Interviewer: The target is the bacterial ComE operon protein 1.

Target sequence: MKRLKSIITFSFVLMLISSAGFTTETSSKVNINKATIQELTQLPGIGESTAKNIVAYREKVGGFKTIDELKNVKGIGEKKFERIKDLITTEDKPKEKQNP

Starting minibinder: SNEERFFRRAYRRYARELRRAKRRGDEERMISVFASFIELLRENAPDSPLYELYRRRFRELFIRLED

This is the structural model for those sequences.
């Protein structure tokens, strides 16, 4: 009984590590096209009012094409944009491409 | 369906609030109502024709009232 568990356990653990899409975790950037108001307020300098402005703008224009469009949103000026631009994206990074 | 009835009732409630905010000149409230309705849709029927239907109708209402 105890002889088998070591081999199976090691193999199972290695399989989980290599086969789990969870090990290909994307960066924690906020997708401004999909983020909820609550997720948007986690960005530095973004309160609930500005988060709602983001959602309303996104809806009116049919989605952000570039992150630069955030500067068109009421409550987001140049300095605020510079602070958050590296924390946001317009696209999901699914577990698509681990390859080079 | 029960789902469509729920969204239809929610749409009417949010549209009433949107028109009230417009009458008061409360642009911030108008934006809040719009964003909240969109989130309600996404939480309940994101992949459904109901999502697209009510999202489009409310967006058209919002744009018309901004005018």
């Amino acid at each position: 009984m105890k002889r088998l568990k070591s081999i199976i356990t090691f193999s199972f653990v290695l399989m989980l590590i290599s086969s789990a899409g969870f090990t290909t975790e994307t960066s924690s950037k906020v997708n401004i096209n999909k983020a909820t108001i609550q997720e948007l307020t986690q960005l530095p300098g973004i309160g609930e009012s500005t988060a709602k402005n983001i959602v309303a703008y996104r809806e009116k224009v049919g989605g952000f094409k570039t992150i630069d469009e955030l500067k068109n949103v009421k409550g987001i000026g140049e300095k605020k944009f510079e602070r958050i631009k590296d924390l946001i994206t317009t696209e999901d990074k699914p577990k698509e491409k681990q390859n080079p | 369906s029960n789902e469509e009835r729920f969204f239809r009732r929610a749409y009417r409630r949010y549209a009433r609030e949107l028109r009230r905010a417009k009458r008061r000149g409360d642009e911030e409230r108008m934006i809040s109502v719009f964003a909240s309705f969109i989130e309600l849709l996404r939480e309940n029927a994101p992949d459904s024709p109901l999502y697209e239907l009510y999202r489009r109708r409310f967006r058209e209402l919002f744009i018309r009232l901004e005018d």

Designer: However plausible they seem, all the structures and binding effects here are computed, not measured.

Interviewer: How does the R55N variant fare compared with the starting design?

Designer: It is predicted to fare far worse. Binder Arg55, on helix 3, forms a salt bridge with target Glu59, and without it no reliable complex emerges. Asparagine probably lacks both the reach and the charge for that role.

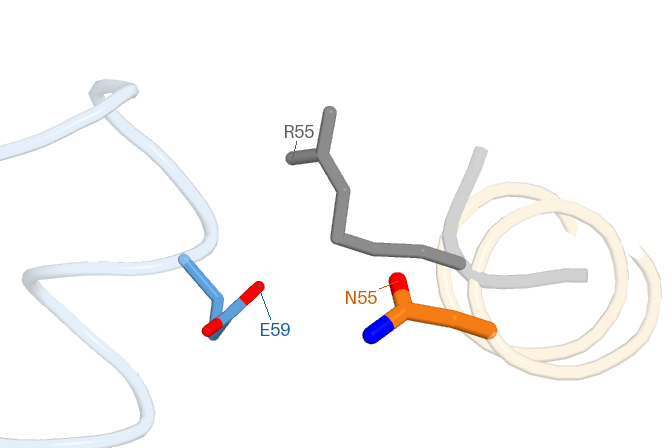
R55N near target Glu59, with the old side chain gray, the new one orange and target residues blue. In every panel, a dashed line is a polar contact in that particular model; the text follows the consensus of the predictions, so the two can differ.

Interviewer: Is binding lost with I31Y and R59D?

Designer: Yes, predicted binding declines sharply, leaving the placement uncertain. Binder Ile31, on helix 2, rests against target Asn53, while binder Arg59, on helix 3, grazes target Glu59 and Lys60. Tyrosine may crowd its site, or aspartate may repel that glutamate.

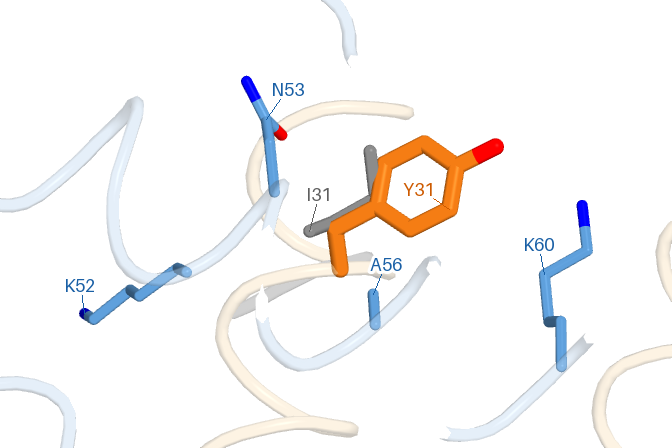
I31Y overlaid on the earlier pose, with target Lys52, Asn53, Ala56 and Lys60.

Interviewer: How would you describe the impact of I31F with F34Y?

Designer: Strongly negative in the prediction, with no convincing docked arrangement. Binder Phe34, on helix 2, lies across target Ala56, Glu59 and Lys60. An added hydroxyl may fit poorly there, though the bulkier ring replacing binder Ile31 could equally be responsible.

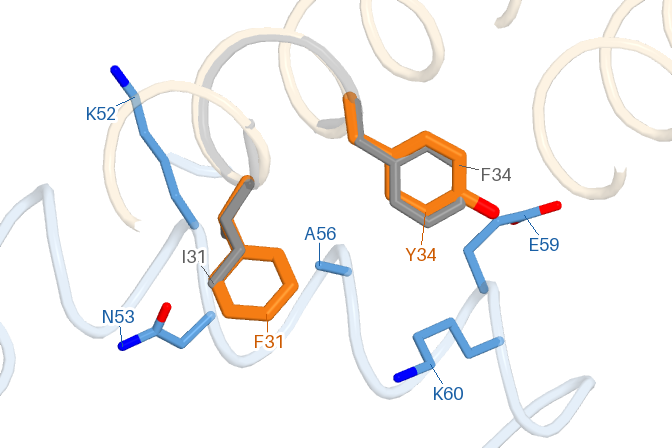
I31F and F34Y overlaid on the earlier pose, with target Lys52, Asn53, Ala56, Glu59 and Lys60.

Interviewer: How does I38M compare with the parent sequence?

Designer: It is expected to fare better, and becomes the new parent sequence. Both side chains sit on helix 2 against target Glu59, so that contact alone doesn't explain the gain. Flexible, unbranched methionine may settle more comfortably along the glutamate's carbon chain.

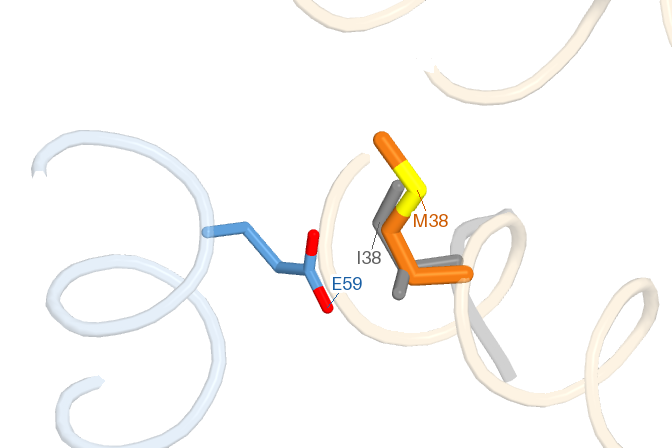
I38M beside target Glu59.

Interviewer: Does R42G cost any binding?

Designer: Yes, modelled binding declines. Binder Arg42, on helix 2, hydrogen-bonds to the backbone of target Lys34, whereas glycine makes no lasting contact. The hydrogen bonds that binder Arg59 makes in the parent sequence, to the backbone of target Glu59 and Lys60, also vanish. These losses apparently outweigh removing a positive charge near target Arg58, and glycine may loosen the helix too.

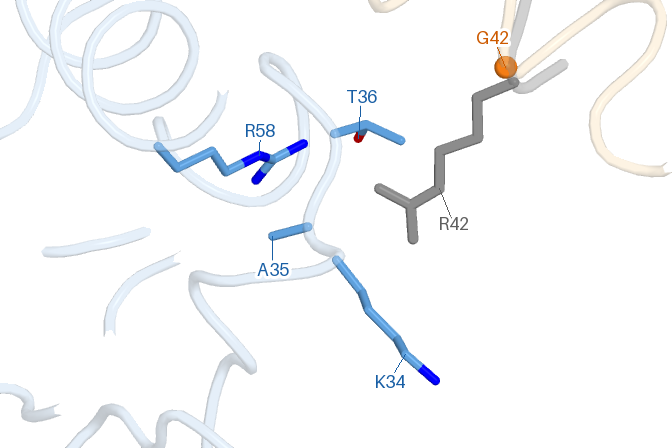
R42G with target Lys34, Ala35, Thr36 and Arg58.

Interviewer: What is the impact of S32Y with E39L?

Designer: Very negative, by prediction, and the binder finds no dependable position. On its helix 2, Ser32 hydrogen-bonds to target Lys52, while Glu39 touches target Thr36 and Ile37 and hydrogen-bonds to the latter's backbone. Leucine's side chain cannot make that bond, and tyrosine may be too large, but their effects can't be separated.

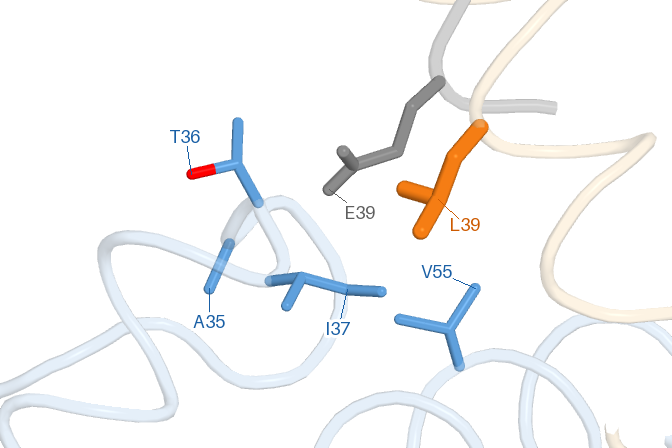
E39L with target Ala35, Thr36, Ile37 and Val55.

Interviewer: How does the A35L variant fare?

Designer: Worse, according to the prediction. Binder Ala35, on helix 2, nestles against target Lys52 and Val55. Leucine keeps both contacts and reaches target Ala56, as binder Ile31 now does. However, binder Glu39 loses its hold on target Thr36 and Ile37, including the hydrogen bond. The extra bulk seems to gain contact locally at a neighbour's expense.

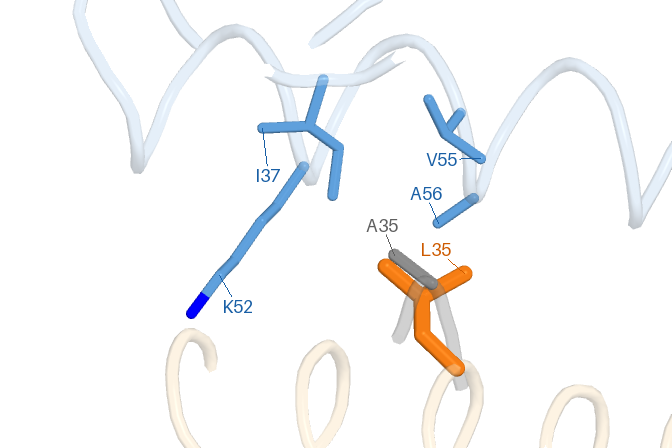
A35L with target Ile37, Lys52, Val55 and Ala56.

Interviewer: Is binding lost with F34R and R64A?

Designer: Yes, computed binding falls steeply, with no trustworthy complex. Binder Arg64, on helix 3, has no stable target contact, so suspicion falls on F34R, which replaces a nonpolar ring with a positive charge beside target Lys60. An effect of R64A on the binder's fold remains possible.

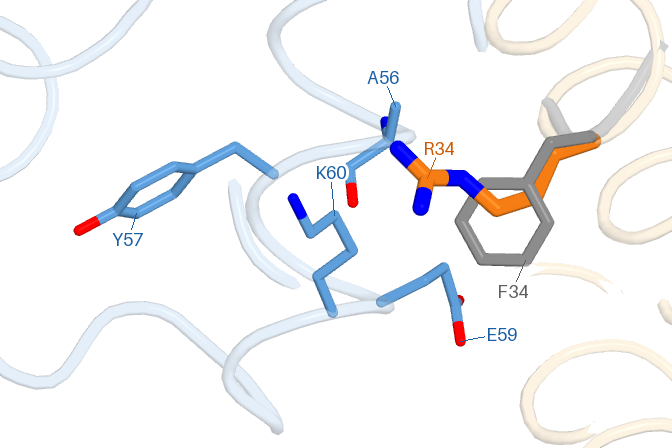
F34R overlaid on the earlier pose, with target Ala56, Tyr57, Glu59 and Lys60.

Interviewer: How would you describe the effect of F34L with R42K?

Designer: Strongly negative in the model, and the binder shifts. Its Leu34 retains only target Ala56, losing Glu59 and Lys60. Its Lys42 keeps the backbone bond to target Lys34 and adds contact with Thr36, still near Arg58. Binder Glu28 gains a salt bridge to target Lys74 and binder Ile31 reaches target Ala56, but binder Arg59 loses both backbone bonds. Losing the broad ring is a plausible cause, though it isn't isolated.

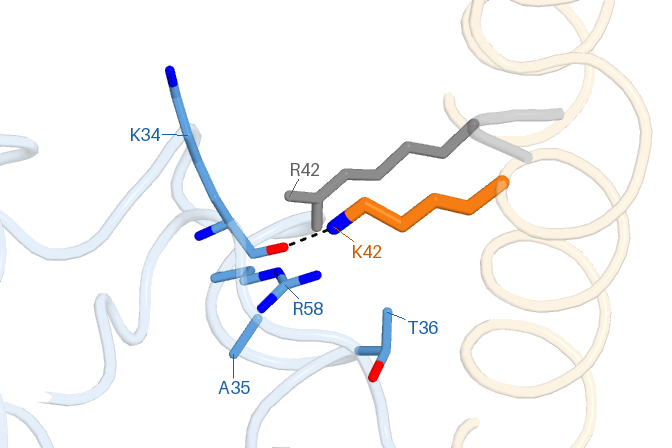
R42K with target Lys34, Ala35, Thr36 and Arg58.

Interviewer: How do S36L and P46D fare against the parent sequence?

Designer: They are predicted to fare better, and both carry forward. Binder Ser36, on helix 2, has no consistent contact, whereas leucine leans against target Lys52, probably using the nonpolar stretch of the lysine. Binder position 46, in a loop, stays off the target either way. The new contact could explain the gain, but the loop mutation may contribute.

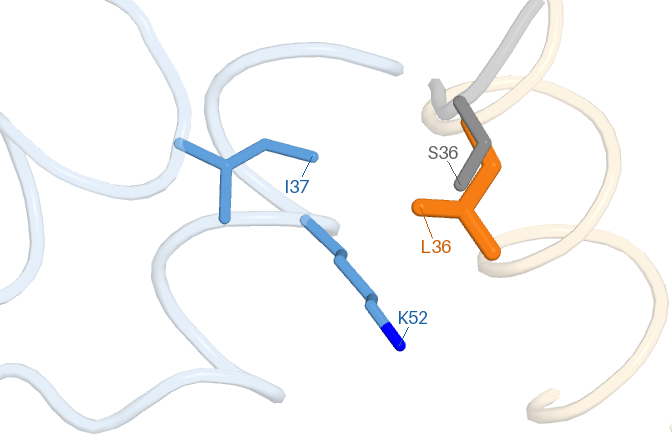
S36L with target Ile37 and Lys52.

Interviewer: Does binding suffer with A35E and R55E?

Designer: Yes, it is expected to drop drastically, and the binding geometry becomes unclear. Binder position 35 gains bulk and charge in a snug spot beside target Val55, while binder position 55 swaps attraction to target Glu59 for likely repulsion. Either could suffice.

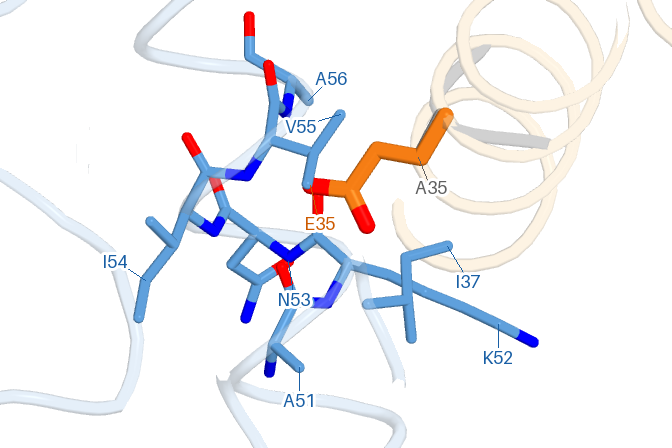
A35E overlaid on the earlier pose, with target Ile37 and the stretch from Ala51 to Ala56.

Interviewer: What about the impact of R59E?

Designer: Severely negative, the prediction suggests, with no well-defined complex. Binder Arg59 donates hydrogen bonds to the backbone of target Glu59 and Lys60. Glutamate cannot do that, and it brings negative charge toward target Glu59. This single mutation suggests that the arginine is an anchor.

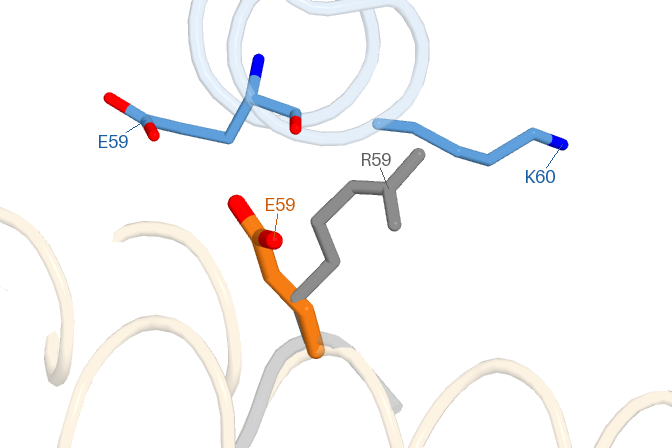
R59E overlaid on the earlier pose, with target Glu59 and Lys60.

Interviewer: How does the variant with A35K and L36Q fare?

Designer: Far worse in the model, which cannot place it reliably. Lysine at binder position 35 probably crowds the alanine's niche and repels target Lys52. Glutamine at binder position 36 also offers that target lysine a more polar partner than leucine, so the blame may be shared.

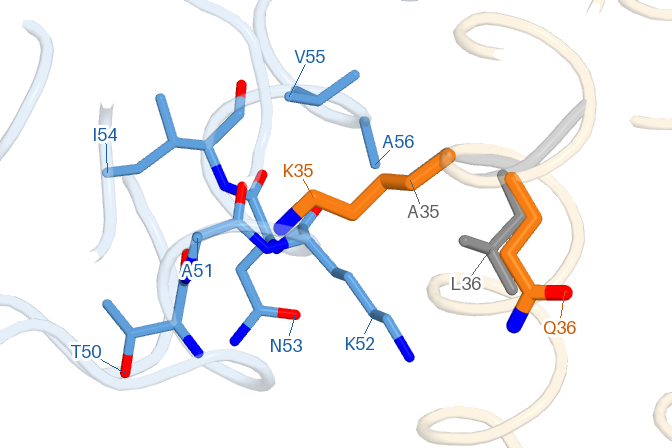
A35K and L36Q overlaid on the earlier pose, with the target stretch from Thr50 to Ala56.

Interviewer: Is binding lost with R59Q and F62H?

Designer: Yes, predicted binding declines greatly, and no credible arrangement remains. Glutamine can donate hydrogen bonds but lacks the length and charge of binder Arg59. Binder Phe62, on helix 3, lies against target Lys60, and smaller, more polar histidine may cover it less well. Neither explanation is tested alone here.

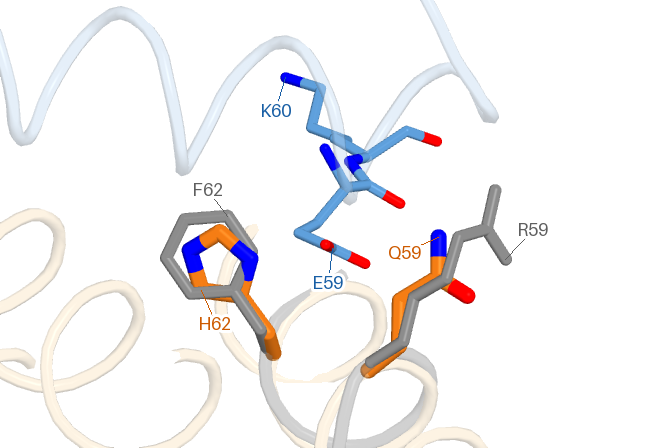
R59Q and F62H overlaid on the earlier pose, with target Glu59 and Lys60.

Interviewer: How would you describe the impact of E39D with E43Q?

Designer: Positive, the prediction indicates, so this becomes the parent sequence. Binder Asp39 keeps the glutamate's contacts with target Thr36 and Ile37, including the backbone bond. One helical turn along, binder Gln43 touches target Thr36, which Glu43 did not do consistently. Binder Ile31 loses contact with target Asn53. The shorter acid and neutral amide may suit this target loop, but neither earns the credit alone.

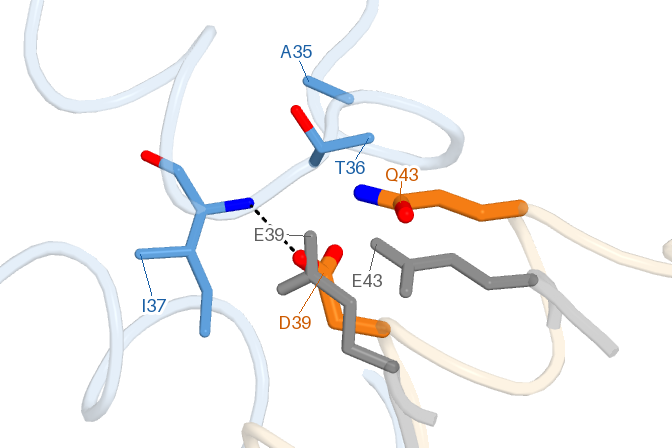
E39D and E43Q with target Ala35, Thr36 and Ile37.

Interviewer: How do E17L and F62Y fare?

Designer: About equally in predicted binding, so the parent sequence stays. Binder position 17, on helix 1, has no lasting target contact before or after. Binder Tyr62 only brushes target Lys60, where phenylalanine sits more firmly, suggesting some tolerance there.

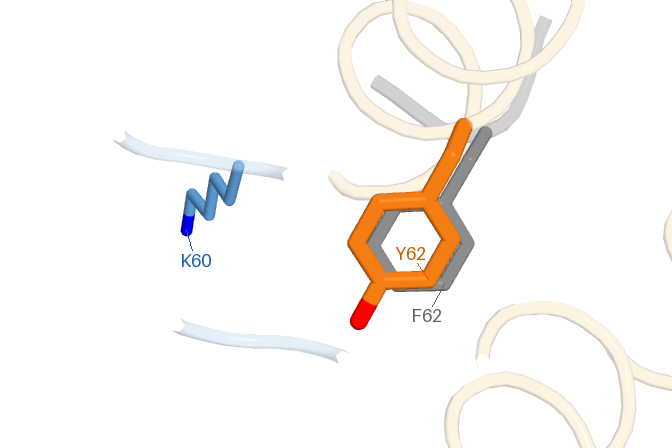
F62Y beside target Lys60.

Interviewer: Which design is best overall?

Designer: The one carrying I38M, S36L, P46D, E39D and E43Q. It is predicted to bind far better than the start, with a confidently modelled interface.

Final sequence: SNEERFFRRAYRRYARELRRAKRRGDEERMISVFALFMDLLRQNADDSPLYELYRRRFRELFIRLED

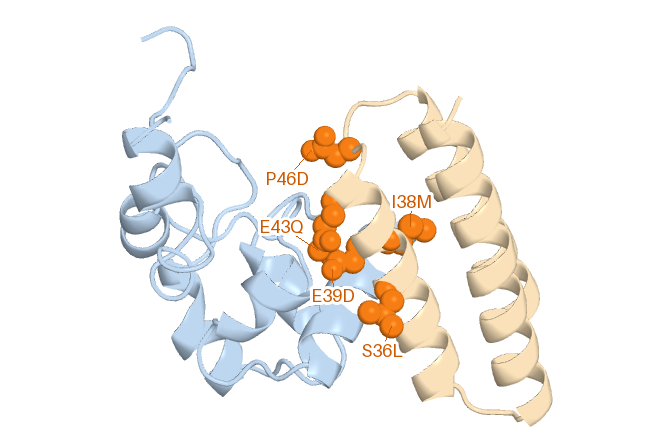
The final complex, with the target pale blue, the binder pale orange and side chains that differ from the start as orange spheres.

Interviewer: What does this target want from a binder?

Designer: On binder helix 3, the predictions favor long, positive side chains facing target Glu59: Arg55 for the salt bridge and Arg59 for backbone hydrogen bonds. Nearby, the binder's aromatic Phe62 and acidic Glu66 engage target Lys60.

On binder helix 2, they favor a small Ala35 flanked by nonpolar side chains: Phe34 across target Ala56, Glu59 and Lys60, Met38 against target Glu59, and Leu36 against target Lys52, which also hydrogen-bonds to binder Ser32. The target loop around Lys34 and Thr36, with adjoining Ile37, is met by the binder's polar Asp39, Arg42 and Gln43.

They disfavor bulk at binder position 35, glycine at 42, and shortening or reversing the charge of the arginines at 55 and 59. Replacing Phe34 or putting a ring at 31 or 32 also looks risky, though that evidence comes only from paired mutations.